# Sequential mutation of a nanobody against ribonuclease VapC

The target was ribonuclease VapC from Actinomycetes.

Target sequence: MTLVDVGVWLAAVWGKHQHHEVAATWIDEHPGNLLFCRVTQTGLLRLLSNPSVMGSDVVTRSGAWRVFDQLLEDERISWVDEPMELEGVFRAVSAREDNSHKLWTDDYLAAFAQTASVELATLDRKLAARYPSVQVVTLGTGAH

Starting nanobody, with residues numbered sequentially along the chain: EVQLVESGGGLVQAGGSLRLSCVASGITFLPTARAWYRQPPGNERDWVATIHLRRTKYADSVKGRFTVSRDNAKNTLYLQMNSLEPEDTATYYCWDDVYEIWGQGTLVTVSS

Backbone model:
Amino acid sequence: MTLVDVGVWLAAVWGKHQHHEVAATWIDEHPGNLLFCRVTQTGLLRLLSNPSVMGSDVVTRSGAWRVFDQLLEDERISWVDEPMELEGVFRAVSAREDNSHKLWTDDYLAAFAQTASVELATLDRKLAARYPSVQVVTLGTGAH
Amino acid sequence: EVQLVESGGGLVQAGGSLRLSCVASGITFLPTARAWYRQPPGNERDWVATIHLRRTKYADSVKGRFTVSRDNAKNTLYLQMNSLEPEDTATYYCWDDVYEIWGQGTLVTVSS
């Protein structure tokens, strides 16, 4: 079971994305279940409907829902609720003495994956080192 | 302007092959869902094949004879049609489910 980062979902569904082929191939070939949570669901919906991200390929909010619904037609892909114990883990990974405002979503997803005992898949090469207690699958370069 | 344009239709003998193309302009294909439909003369439009990410599904009447594929670099959806039968005679349409648009169609005529 693998919780999939928003960046991986966006790359998989959008043909112009720099990492489209890597993400689409990884999703297609993945042998296990692929998970959305509310944060990754709303994150994907937001990015698909953002013209600064998508340019001329931007979709309506209804179109973004159709993309999400089509992904869930794959029996390996499902949406899962937040684990009951998440807050304690989330506070432990995020209550730091810095002002790194861009880490909140990463901290949340790492806590989710840790609490649910699932892998976390990402395109961000820095994520594995930041969360050593989480089994991080980093997609992309280095495959031979 | 957003368009889907089909091509590759024509007249072919029974048992022959054709490859249809659907090129999108004004948008890039999203690889979630794209489909081929066909409308036989005097009949309603019928589903033929769907590609969703890398998964494919086919109508029973075309399984084993038709193959749908996608080339994202060319913004193109393909339908390879083999072992054509006169019953495959129809106008073939490309559909994008996300943008809810149809192409204009390409006519395929299969003669005995």
């Amino acid at each position: 079971m693998t919780l999939v980062d928003v960046g991986v979902w966006l790359a998989a569904v959008w043909g112009k994305h720099q990492h489209h082929e890597v993400a689409a191939t990884w999703i297609d070939e993945h042998p296990g279940n692929l998970l959305f949570c509310r944060v990754t669901q709303t994150g994907l919906l937001r990015l698909l409907s953002n013209p600064s991200v998508m340019g001329s390929d931007v979709v309506t909010r209804s179109g973004a829902w159709r993309v999400f619904d089509q992904l869930l037609e794959d029996e390996r892909i499902s949406w899962v609720d937040e684990p009951m114990e998440l807050e304690g883990v989330f506070r432990a990974v995020s209550a730091r003495e810095d002002n790194s405002h861009k880490l909140w979503t990463d901290d949340y997803l790492a806590a989710f994956a840790q609490t649910a005992s699932v892998e976390l898949a990402t395109l961000d090469r820095k994520l594995a080192a930041r969360y050593p207690s989480v089994q991080v699958v980093t997609l992309g370069t280095g495959a031979h | 302007e957003v368009q889907l344009v089909e091509s590759g239709g024509g007249l072919v003998q029974a048992g022959g092959s054709l490859r249809l193309s659907c090129v999108a302009s004004g948008i890039t294909f999203l690889p979630t869902a794209r489909a081929w439909y066909r409308q036989p003369p005097g009949n309603e439009r019928d589903w033929v094949a769907t590609i969703h990410l890398r998964r494919t599904k086919y109508a029973d009447s075309v399984k084993g004879r038709f193959t749908v594929s996608r080339d994202n670099a060319k913004n193109t959806l393909y339908l390879q049609m083999n072992s054509l039968e006169p019953e495959d005679t129809a106008t073939y349409y490309c559909w994008d489910d996300v943008y809810e648009i149809w192409g204009q169609g390409t006519l395929v005529t299969v003669s005995s």

All structures and binding changes described here came from a computational model that scores predicted interfaces; nothing was measured.

## 1. Ala33Pro, Arg54His, Tyr99Ala

The first mutant changed one residue in each binding loop of the starting nanobody: Ala33 in CDR1, Arg54 in CDR2 and Tyr99 in CDR3. The model could not place the starting nanobody reliably on the target, so no contacts could be assigned to the three original residues.

Together the mutations were predicted to destabilize the complex, and the starting nanobody remained the running best. The mutant could not be placed reliably either. The contacts therefore offered no explanation, although the set did remove a positive charge and an aromatic ring.

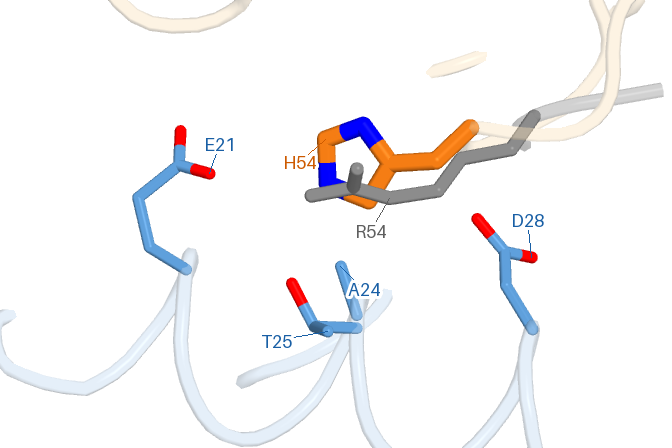
Close-up of Arg54His, with the old side chain in gray, the new one in orange and the target's Glu21, Ala24, Thr25 and Asp28 in blue. These views use one predicted model apiece and draw its polar contacts as dashes; the text follows the consensus of the predictions, so the two can differ.

## 2. Thr28Asn, Ala33Arg, Glu100Gln

This mutant returned to the starting nanobody and altered Thr28 and Ala33 in CDR1 and Glu100 in CDR3. As before, the contacts of the original residues were unknown.

Predicted affinity rose, and the mutant became the running best. Asn28 now packed against target Gly15, Lys16 and Asp57, and Gln100 lay against target Arg66. Arg33 packed on target Gln70, formed a hydrogen bond to it through its backbone, and made a salt bridge with target Glu73. That pairing of opposite charges probably contributed, but the three mutations were not separated.

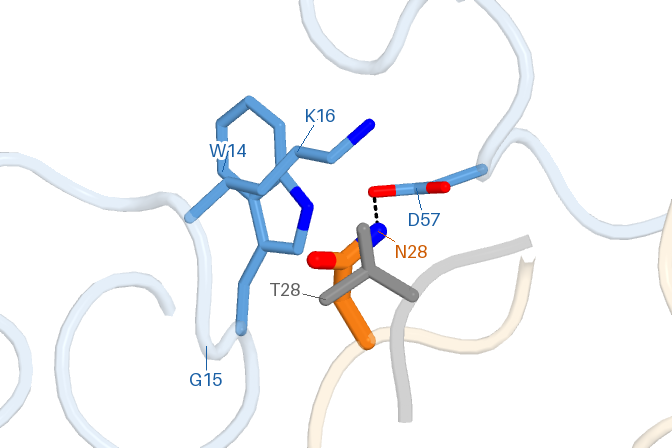
Close-up of Thr28Asn, with the target's Trp14, Gly15, Lys16 and Asp57.

## 3. Arg54Asn, Arg55Leu, Asp97Ile

In the running best, Arg54 in CDR2 had no lasting contact with the target. Its neighbor Arg55 made a salt bridge with target Glu75, and its side chain hydrogen-bonded to the backbone of target Glu73. In CDR3, Asp97 used its backbone to hydrogen-bond to target Arg66 and its side chain to reach target Gln70.

Replacing all three was predicted to destabilize the complex strongly, so the mutant was not carried forward. Its pose was too uncertain for new contacts to be read. One possible reason is that three charged side chains were lost at once from a largely polar surface; no single loss can be blamed.

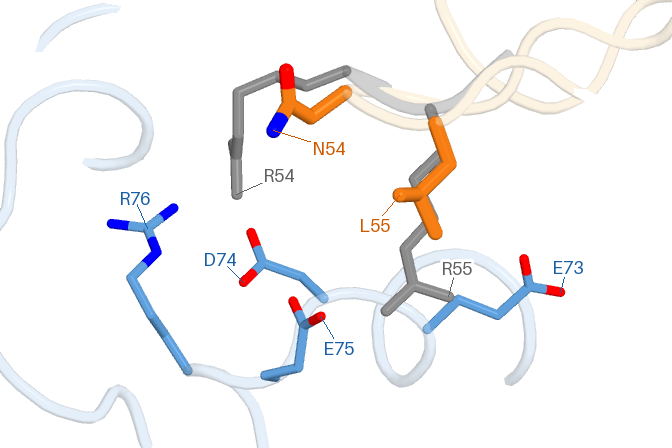
Close-up of Arg54Asn and Arg55Leu, with the mutant laid onto the earlier design's pose and the target's Glu73, Asp74, Glu75 and Arg76 drawn.

## 4. Phe29Tyr, Leu30Ile, Arg55Pro

Phe29 in CDR1 shared a backbone-to-backbone hydrogen bond with target Gly15, while Leu30 only grazed target Val13, Trp14 and Val59. Arg55 still held the Glu73 and Glu75 contacts described above.

The predicted effect was neutral, and the running best was kept. The binder shifted on the target. Tyr29 kept the Gly15 bond and added contacts with Lys16 and Asp57, and Ile30 packed on Met54. Pro55 touched nothing steadily, and Arg33 no longer packed on Gln70. Gains and losses may simply have offset each other.

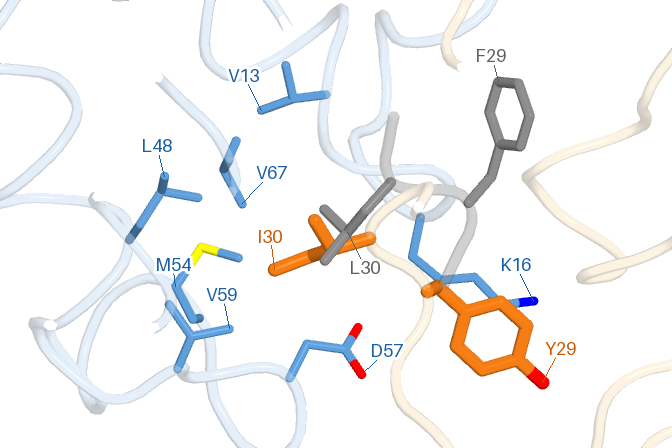
Close-up of Phe29Tyr and Leu30Ile, with the target's Val13, Lys16, Leu48, Met54, Asp57, Val59 and Val67.

## 5. Phe29Leu, Leu30Thr, His52Leu

The same two CDR1 positions were changed again, this time with His52 in CDR2. His52 packed on target Gln70 and Glu73, and its side chain hydrogen-bonded to Glu73 and to the backbone of Gln70.

This mutant was expected to be a stronger binder and replaced the running best. Leu29 packed on target Trp14. Thr30 packed on target Val13 and paired with it backbone to backbone. Leu52 still packed on Gln70 and Glu73 but, being nonpolar, gave up both side-chain hydrogen bonds. The contacts thus showed exchanges rather than a clear cause for the gain.

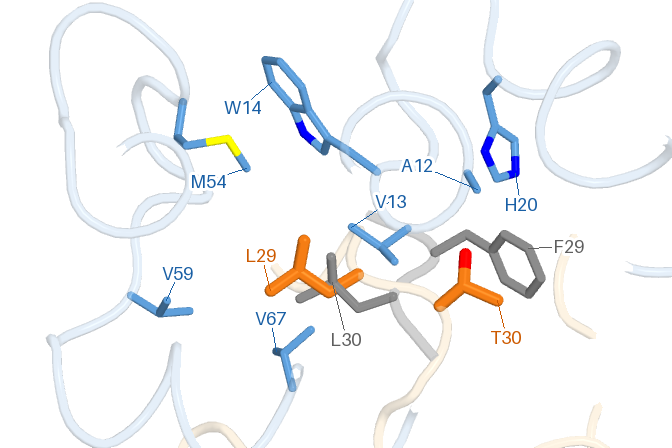
Close-up of Phe29Leu and Leu30Thr, with the target's Ala12, Val13, Trp14, His20, Met54, Val59 and Val67.

## 6. Asn28Thr, Thr30Ile, Pro31Asn

All three mutations fell in CDR1. Asn28 paired with Gly15 through its backbone, packed on Lys16 and Asp57, and hydrogen-bonded to Asp57 through its side chain. Thr30 held Val13 as before, and Pro31 packed on target Val13 and Leu71.

The predicted effect was negative, leaving the running best unchanged. Thr28 only brushed Asp57, Ile30 made glancing contacts with Val13, Trp14 and Gly15, and Asn31 kept Val13 but not Leu71. The shorter side chain at position 28 probably reached less of the polar Lys16 and Asp57 surface.

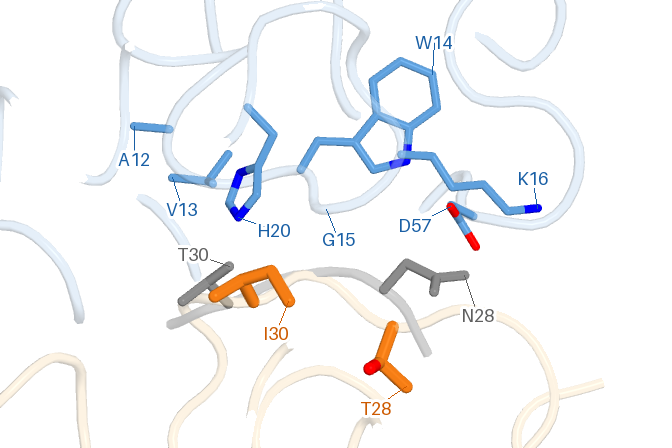
Close-up of Asn28Thr and Thr30Ile, with the target's Ala12, Val13, Trp14, Gly15, Lys16, His20 and Asp57.

## 7. Asn28Leu, Pro31Tyr, Val98Ala

Asn28 and Pro31 were replaced once more, now alongside Val98 in CDR3, which packed on target Val67 and used its backbone to hydrogen-bond to Arg66.

The combination was expected to reduce affinity and was dropped. Leu28 kept its packing and the Gly15 bond, but reached Asp57 with a backbone hydrogen bond in place of the side-chain one. Tyr31 even added a backbone pairing with Val13. Ala98 kept the Arg66 bond but lost Val67, plausibly because its side chain is smaller.

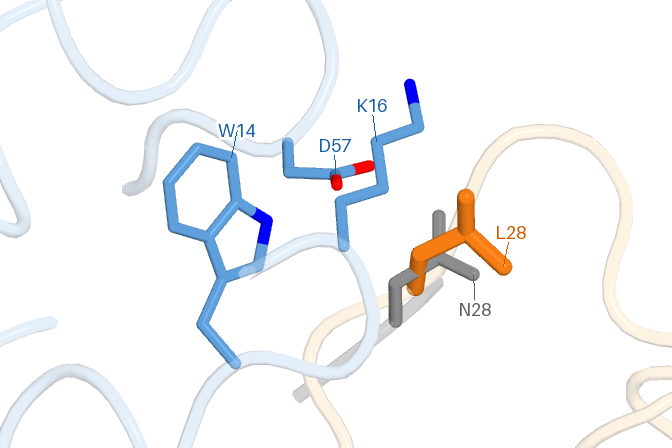
Close-up of Asn28Leu, with the target's Trp14, Lys16 and Asp57.

## 8. Arg33Gly, Arg55Lys, Tyr99Asn

Arg33 in CDR1 and Arg55 in CDR2 both made salt bridges with target Glu73 in the running best. In CDR3, Tyr99 packed on target Val59.

With all three replaced, predicted affinity fell, and the earlier design was retained. Gly33 barely met Gln70, Lys55 made its salt bridge with Glu75 instead, and Asn99 had only slight contact with Val59. Val98 gained packing on Val59 and Gly63. The likely cost was weaker charge pairing at Glu73, since glycine has no side chain to offer it.

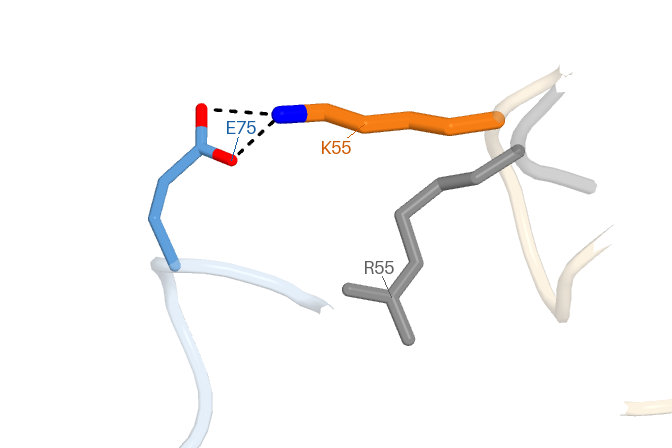
Close-up of Arg55Lys, with the old binder laid onto the new pose and the target's Glu75 drawn.

## 9. Gly26Arg, Leu52Lys, Asp97Trp

Gly26, at the start of CDR1, lay at the edge of Asp57. Leu52 packed on Gln70 and Glu73, and Asp97 bonded to Arg66 and Gln70.

The model expected essentially unchanged affinity, and the running best stayed in place. Arg26 came no closer to Asp57. Lys52 packed on Glu73 only, while Trp97 packed on Arg66 and kept the backbone bond there. Pro31 exchanged its packing for a backbone hydrogen bond to Gln70, and Arg33 lost its packing on that residue. A positive lysine beside Glu73 may have helped to balance the losses.

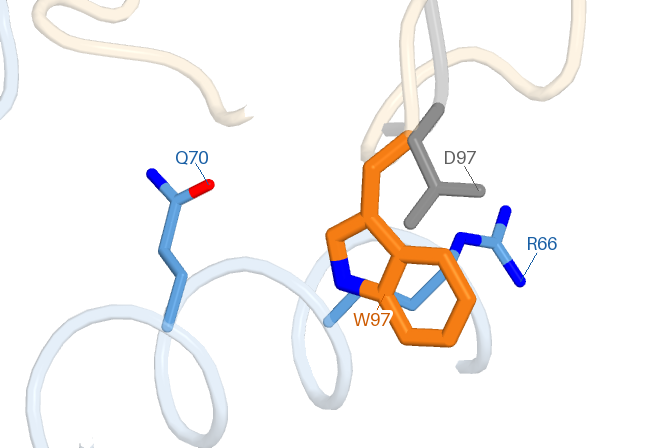
Close-up of Asp97Trp, with the target's Arg66 and Gln70.

## 10. Asn28Trp, Thr30Gln, Arg33Tyr

Three CDR1 residues with well-defined roles were changed: Asn28 at Gly15, Lys16 and Asp57, Thr30 at Val13, and Arg33 at Gln70 and Glu73.

This mutant was expected to be a much weaker binder and was rejected. Trp28 packed broadly but lost the side-chain hydrogen bond to Asp57. Gln30 kept only its backbone pairing with Val13. Tyr33 held on to Gln70 but had no salt bridge with Glu73. Loss of that positive charge is a reasonable suspect, though not an isolated one.

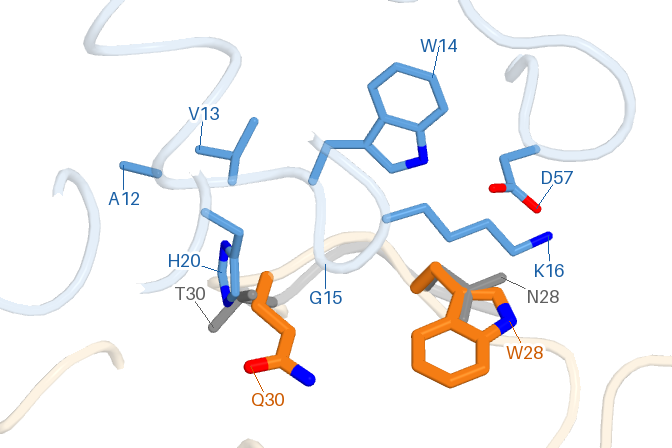
Close-up of Asn28Trp and Thr30Gln, with the target's Ala12, Val13, Trp14, Gly15, Lys16, His20 and Asp57.

## 11. Asn28Met, Arg33Tyr, Val98Ser

Tyrosine was tried again at position 33, with Asn28 and Val98 also replaced. The original residues held Asp57, Glu73 and Val67 respectively, among other contacts.

A large destabilization was predicted, and the running best did not change. No dependable pose emerged, so the new contacts are unknown. Neutral tyrosine cannot supply arginine's charge to Glu73, which may again have mattered.

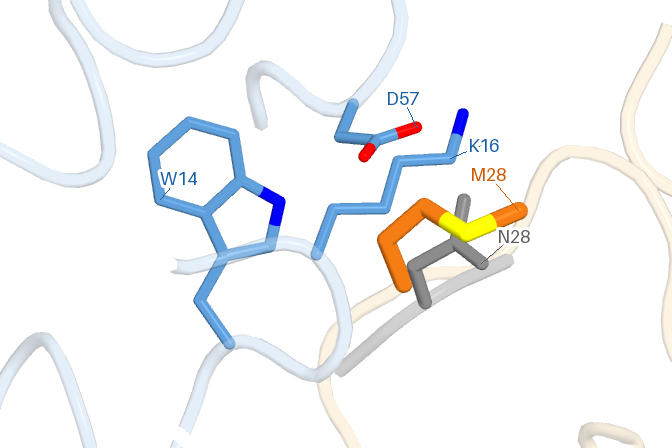
Close-up of Asn28Met, with the target's Trp14, Lys16 and Asp57.

## 12. Leu52Glu, Asp97Glu, Tyr99Ile

Leu52 packed on Gln70 and Glu73, Asp97 bonded to Arg66 and Gln70, and Tyr99 rested on Val59.

The predicted effect was negative, so the mutant went no further. Glu52 sat near Glu73, Glu97 kept its backbone bond to Arg66 but not the side-chain bond to Gln70, and Ile99 scarcely met Val59. Repulsion between the two negative charges at Glu52 and Glu73 is the simplest explanation, although the other mutations may have contributed.

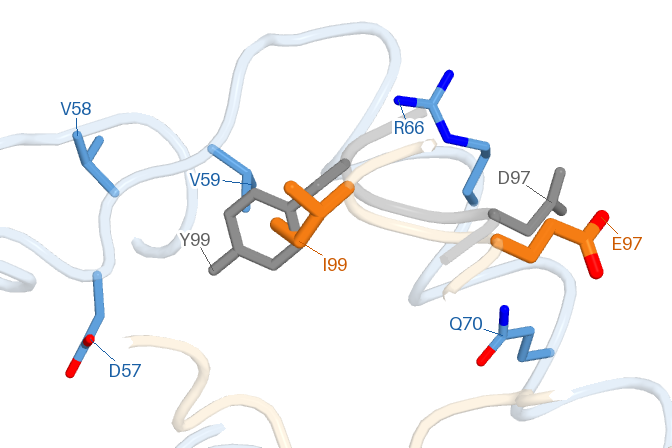
Close-up of Asp97Glu and Tyr99Ile, with the target's Asp57, Val58, Val59, Arg66 and Gln70.

## 13. Thr32Ile, Arg54Met, Tyr99Thr

Thr32 in CDR1 made slight contact with Gln70, and Arg54 made slight contact with target Asp28. Tyr99 packed on Val59.

Predicted affinity fell sharply, and the running best was retained. The new pose could not be trusted, so contacts do not explain the drop. Loss of the aromatic ring at position 99 may have contributed.

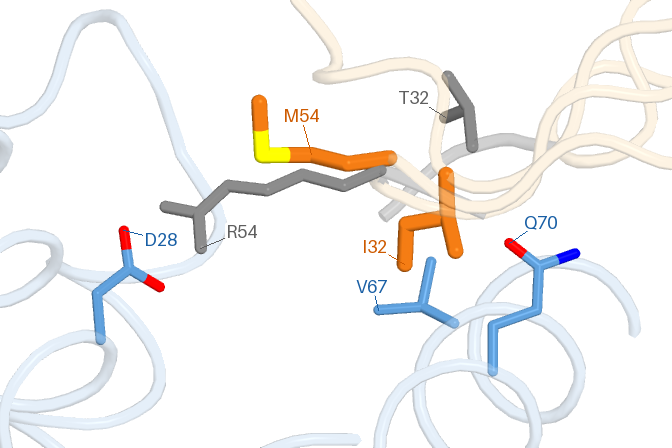
Close-up of Arg54Met and Thr32Ile, with the mutant laid onto the earlier design's pose and the target's Asp28, Val67 and Gln70 drawn.

## 14. Gly26Ser, Arg33Gln, Leu52Gln

Gly26 contributed little beyond a light touch on Asp57, whereas Arg33 and Leu52 both met Gln70 and Glu73.

The mutant was predicted to destabilize the complex strongly and was not adopted. Again, the pose was unreliable. Glutamine is polar but uncharged, so it could not replace Arg33's salt bridge with Glu73; that is a likely contribution, not a proven cause.

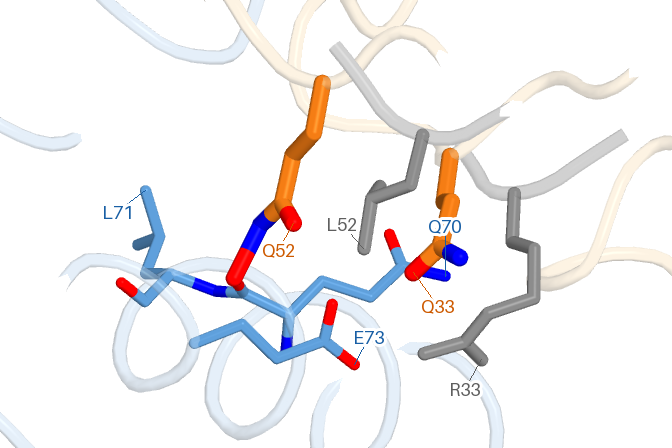
Close-up of Arg33Gln and Leu52Gln, with the target's Gln70, Leu71 and Glu73.

## 15. Pro31Asn, Thr32Leu, Leu53Gly

Pro31 packed on Val13 and Leu71, Thr32 only skimmed Gln70, and Leu53 in CDR2 had no steady contact with the target.

This combination was expected to enhance affinity greatly and became the running best. Leu32 packed on Val67 and Gln70, while Asn31 and Gly53 made no lasting contacts. Elsewhere, Arg55 gained packing on target Asp74. Leucine's larger nonpolar side chain probably suited Val67, but the benefit cannot be assigned to Leu32 alone.

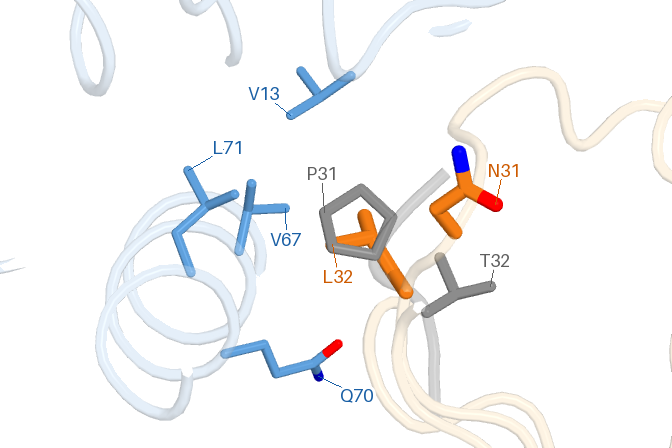
Close-up of Pro31Asn and Thr32Leu, with the target's Val13, Val67, Gln70 and Leu71.

## 16. Asn28Phe, Leu32His, Arg55Lys

In the new running best, Asn28 kept its bonds to Gly15 and Asp57, Leu32 covered Val67 and Gln70, and Arg55 made a salt bridge with Asp74.

The predicted effect of replacing them was strongly negative, and the mutant was discarded. Phe28 packed on Lys16 and Asp57 without the side-chain hydrogen bond. His32 barely reached Gln70, and Lys55 bonded to the Glu73 backbone instead of pairing with Asp74. Leu29 gained packing on Val13. Histidine, more polar than leucine, was probably a poorer partner for Val67.

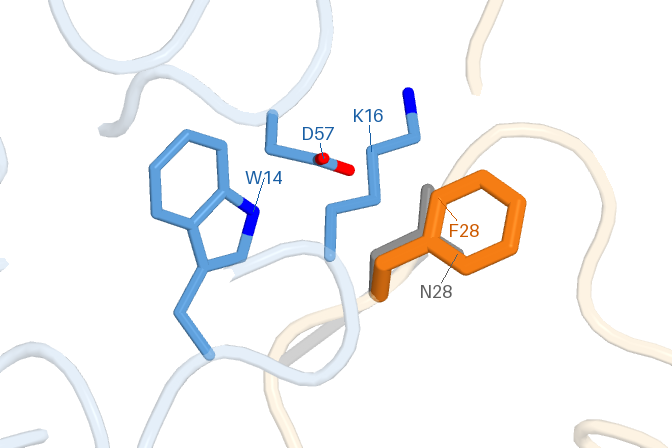
Close-up of Asn28Phe, with the target's Trp14, Lys16 and Asp57.

## 17. Thr30Ser, Arg54Lys, Gln100Tyr

Thr30 paired with the Val13 backbone and packed on target His20. Arg54 packed on Asp28 and formed a salt bridge with it, and Gln100 packed on Arg66.

The mutant was expected to be a weaker binder, so the running best stood. Lys54 and Tyr100 preserved the contacts of the residues they replaced. Ser30 kept the backbone pairing but lost His20, perhaps because it lacks threonine's methyl group.

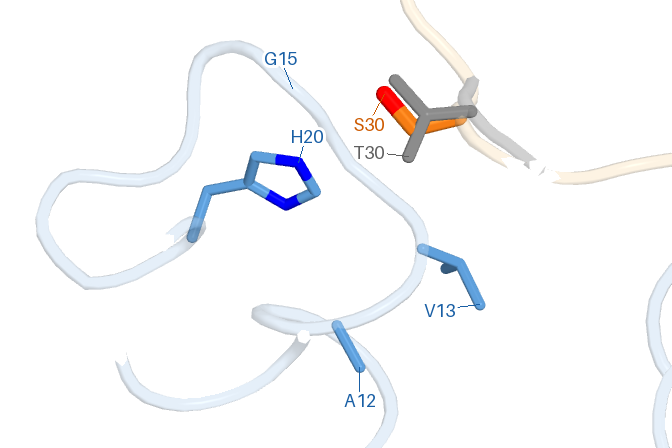
Close-up of Thr30Ser, with the target's Ala12, Val13, Gly15 and His20.

## The best design and what the target favors

The overall best was the mutant carrying Pro31Asn, Thr32Leu and Leu53Gly on top of the earlier accepted mutations. It was predicted to bind far more strongly than the starting nanobody, through an interface modelled with moderate confidence.

Final sequence: EVQLVESGGGLVQAGGSLRLSCVASGINLTNLRRAWYRQPPGNERDWVATILGRRTKYADSVKGRFTVSRDNAKNTLYLQMNSLEPEDTATYYCWDDVYQIWGQGTLVTVSS

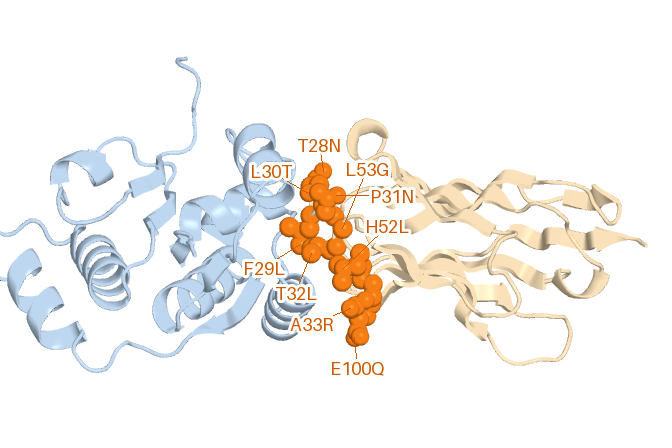
The whole final complex, with the target in pale blue, the binder in pale orange and the side chains that differ from the start as orange spheres.

The predictions favor a binder that presents positive charge to this target's acidic residues. Arg33, facing Glu73, has the most consistent support: it arrived with a gain, and every mutant that replaced it with glycine, tyrosine or glutamine was predicted to be weaker. Arg54 and Arg55 faced Asp28 and Asp74 in the final model. Support for Arg55 is less certain, because one mutant with proline there was neutral.

Position 28 favors asparagine, which can hydrogen-bond to Asp57; smaller, nonpolar and aromatic replacements all appeared in weaker mutants. Thr30 suits the Val13 and His20 region better than the isoleucine, glutamine or serine tried after it. Nonpolar side chains are favored near Val67, as with Leu32 and Val98, and an aromatic one near Val59, as with Tyr99. At position 32, however, isoleucine appeared in a much weaker mutant, so nonpolar character alone may not be enough.

Leu52 is a sound choice beside Gln70 and Glu73. Lysine was tolerated there in one combination, but negative charge is best avoided. Position 97 remains unsettled, since tryptophan was neutral while isoleucine and glutamate came with losses. Nearly all these mutations were tested in groups, so each preference is a hypothesis to test singly.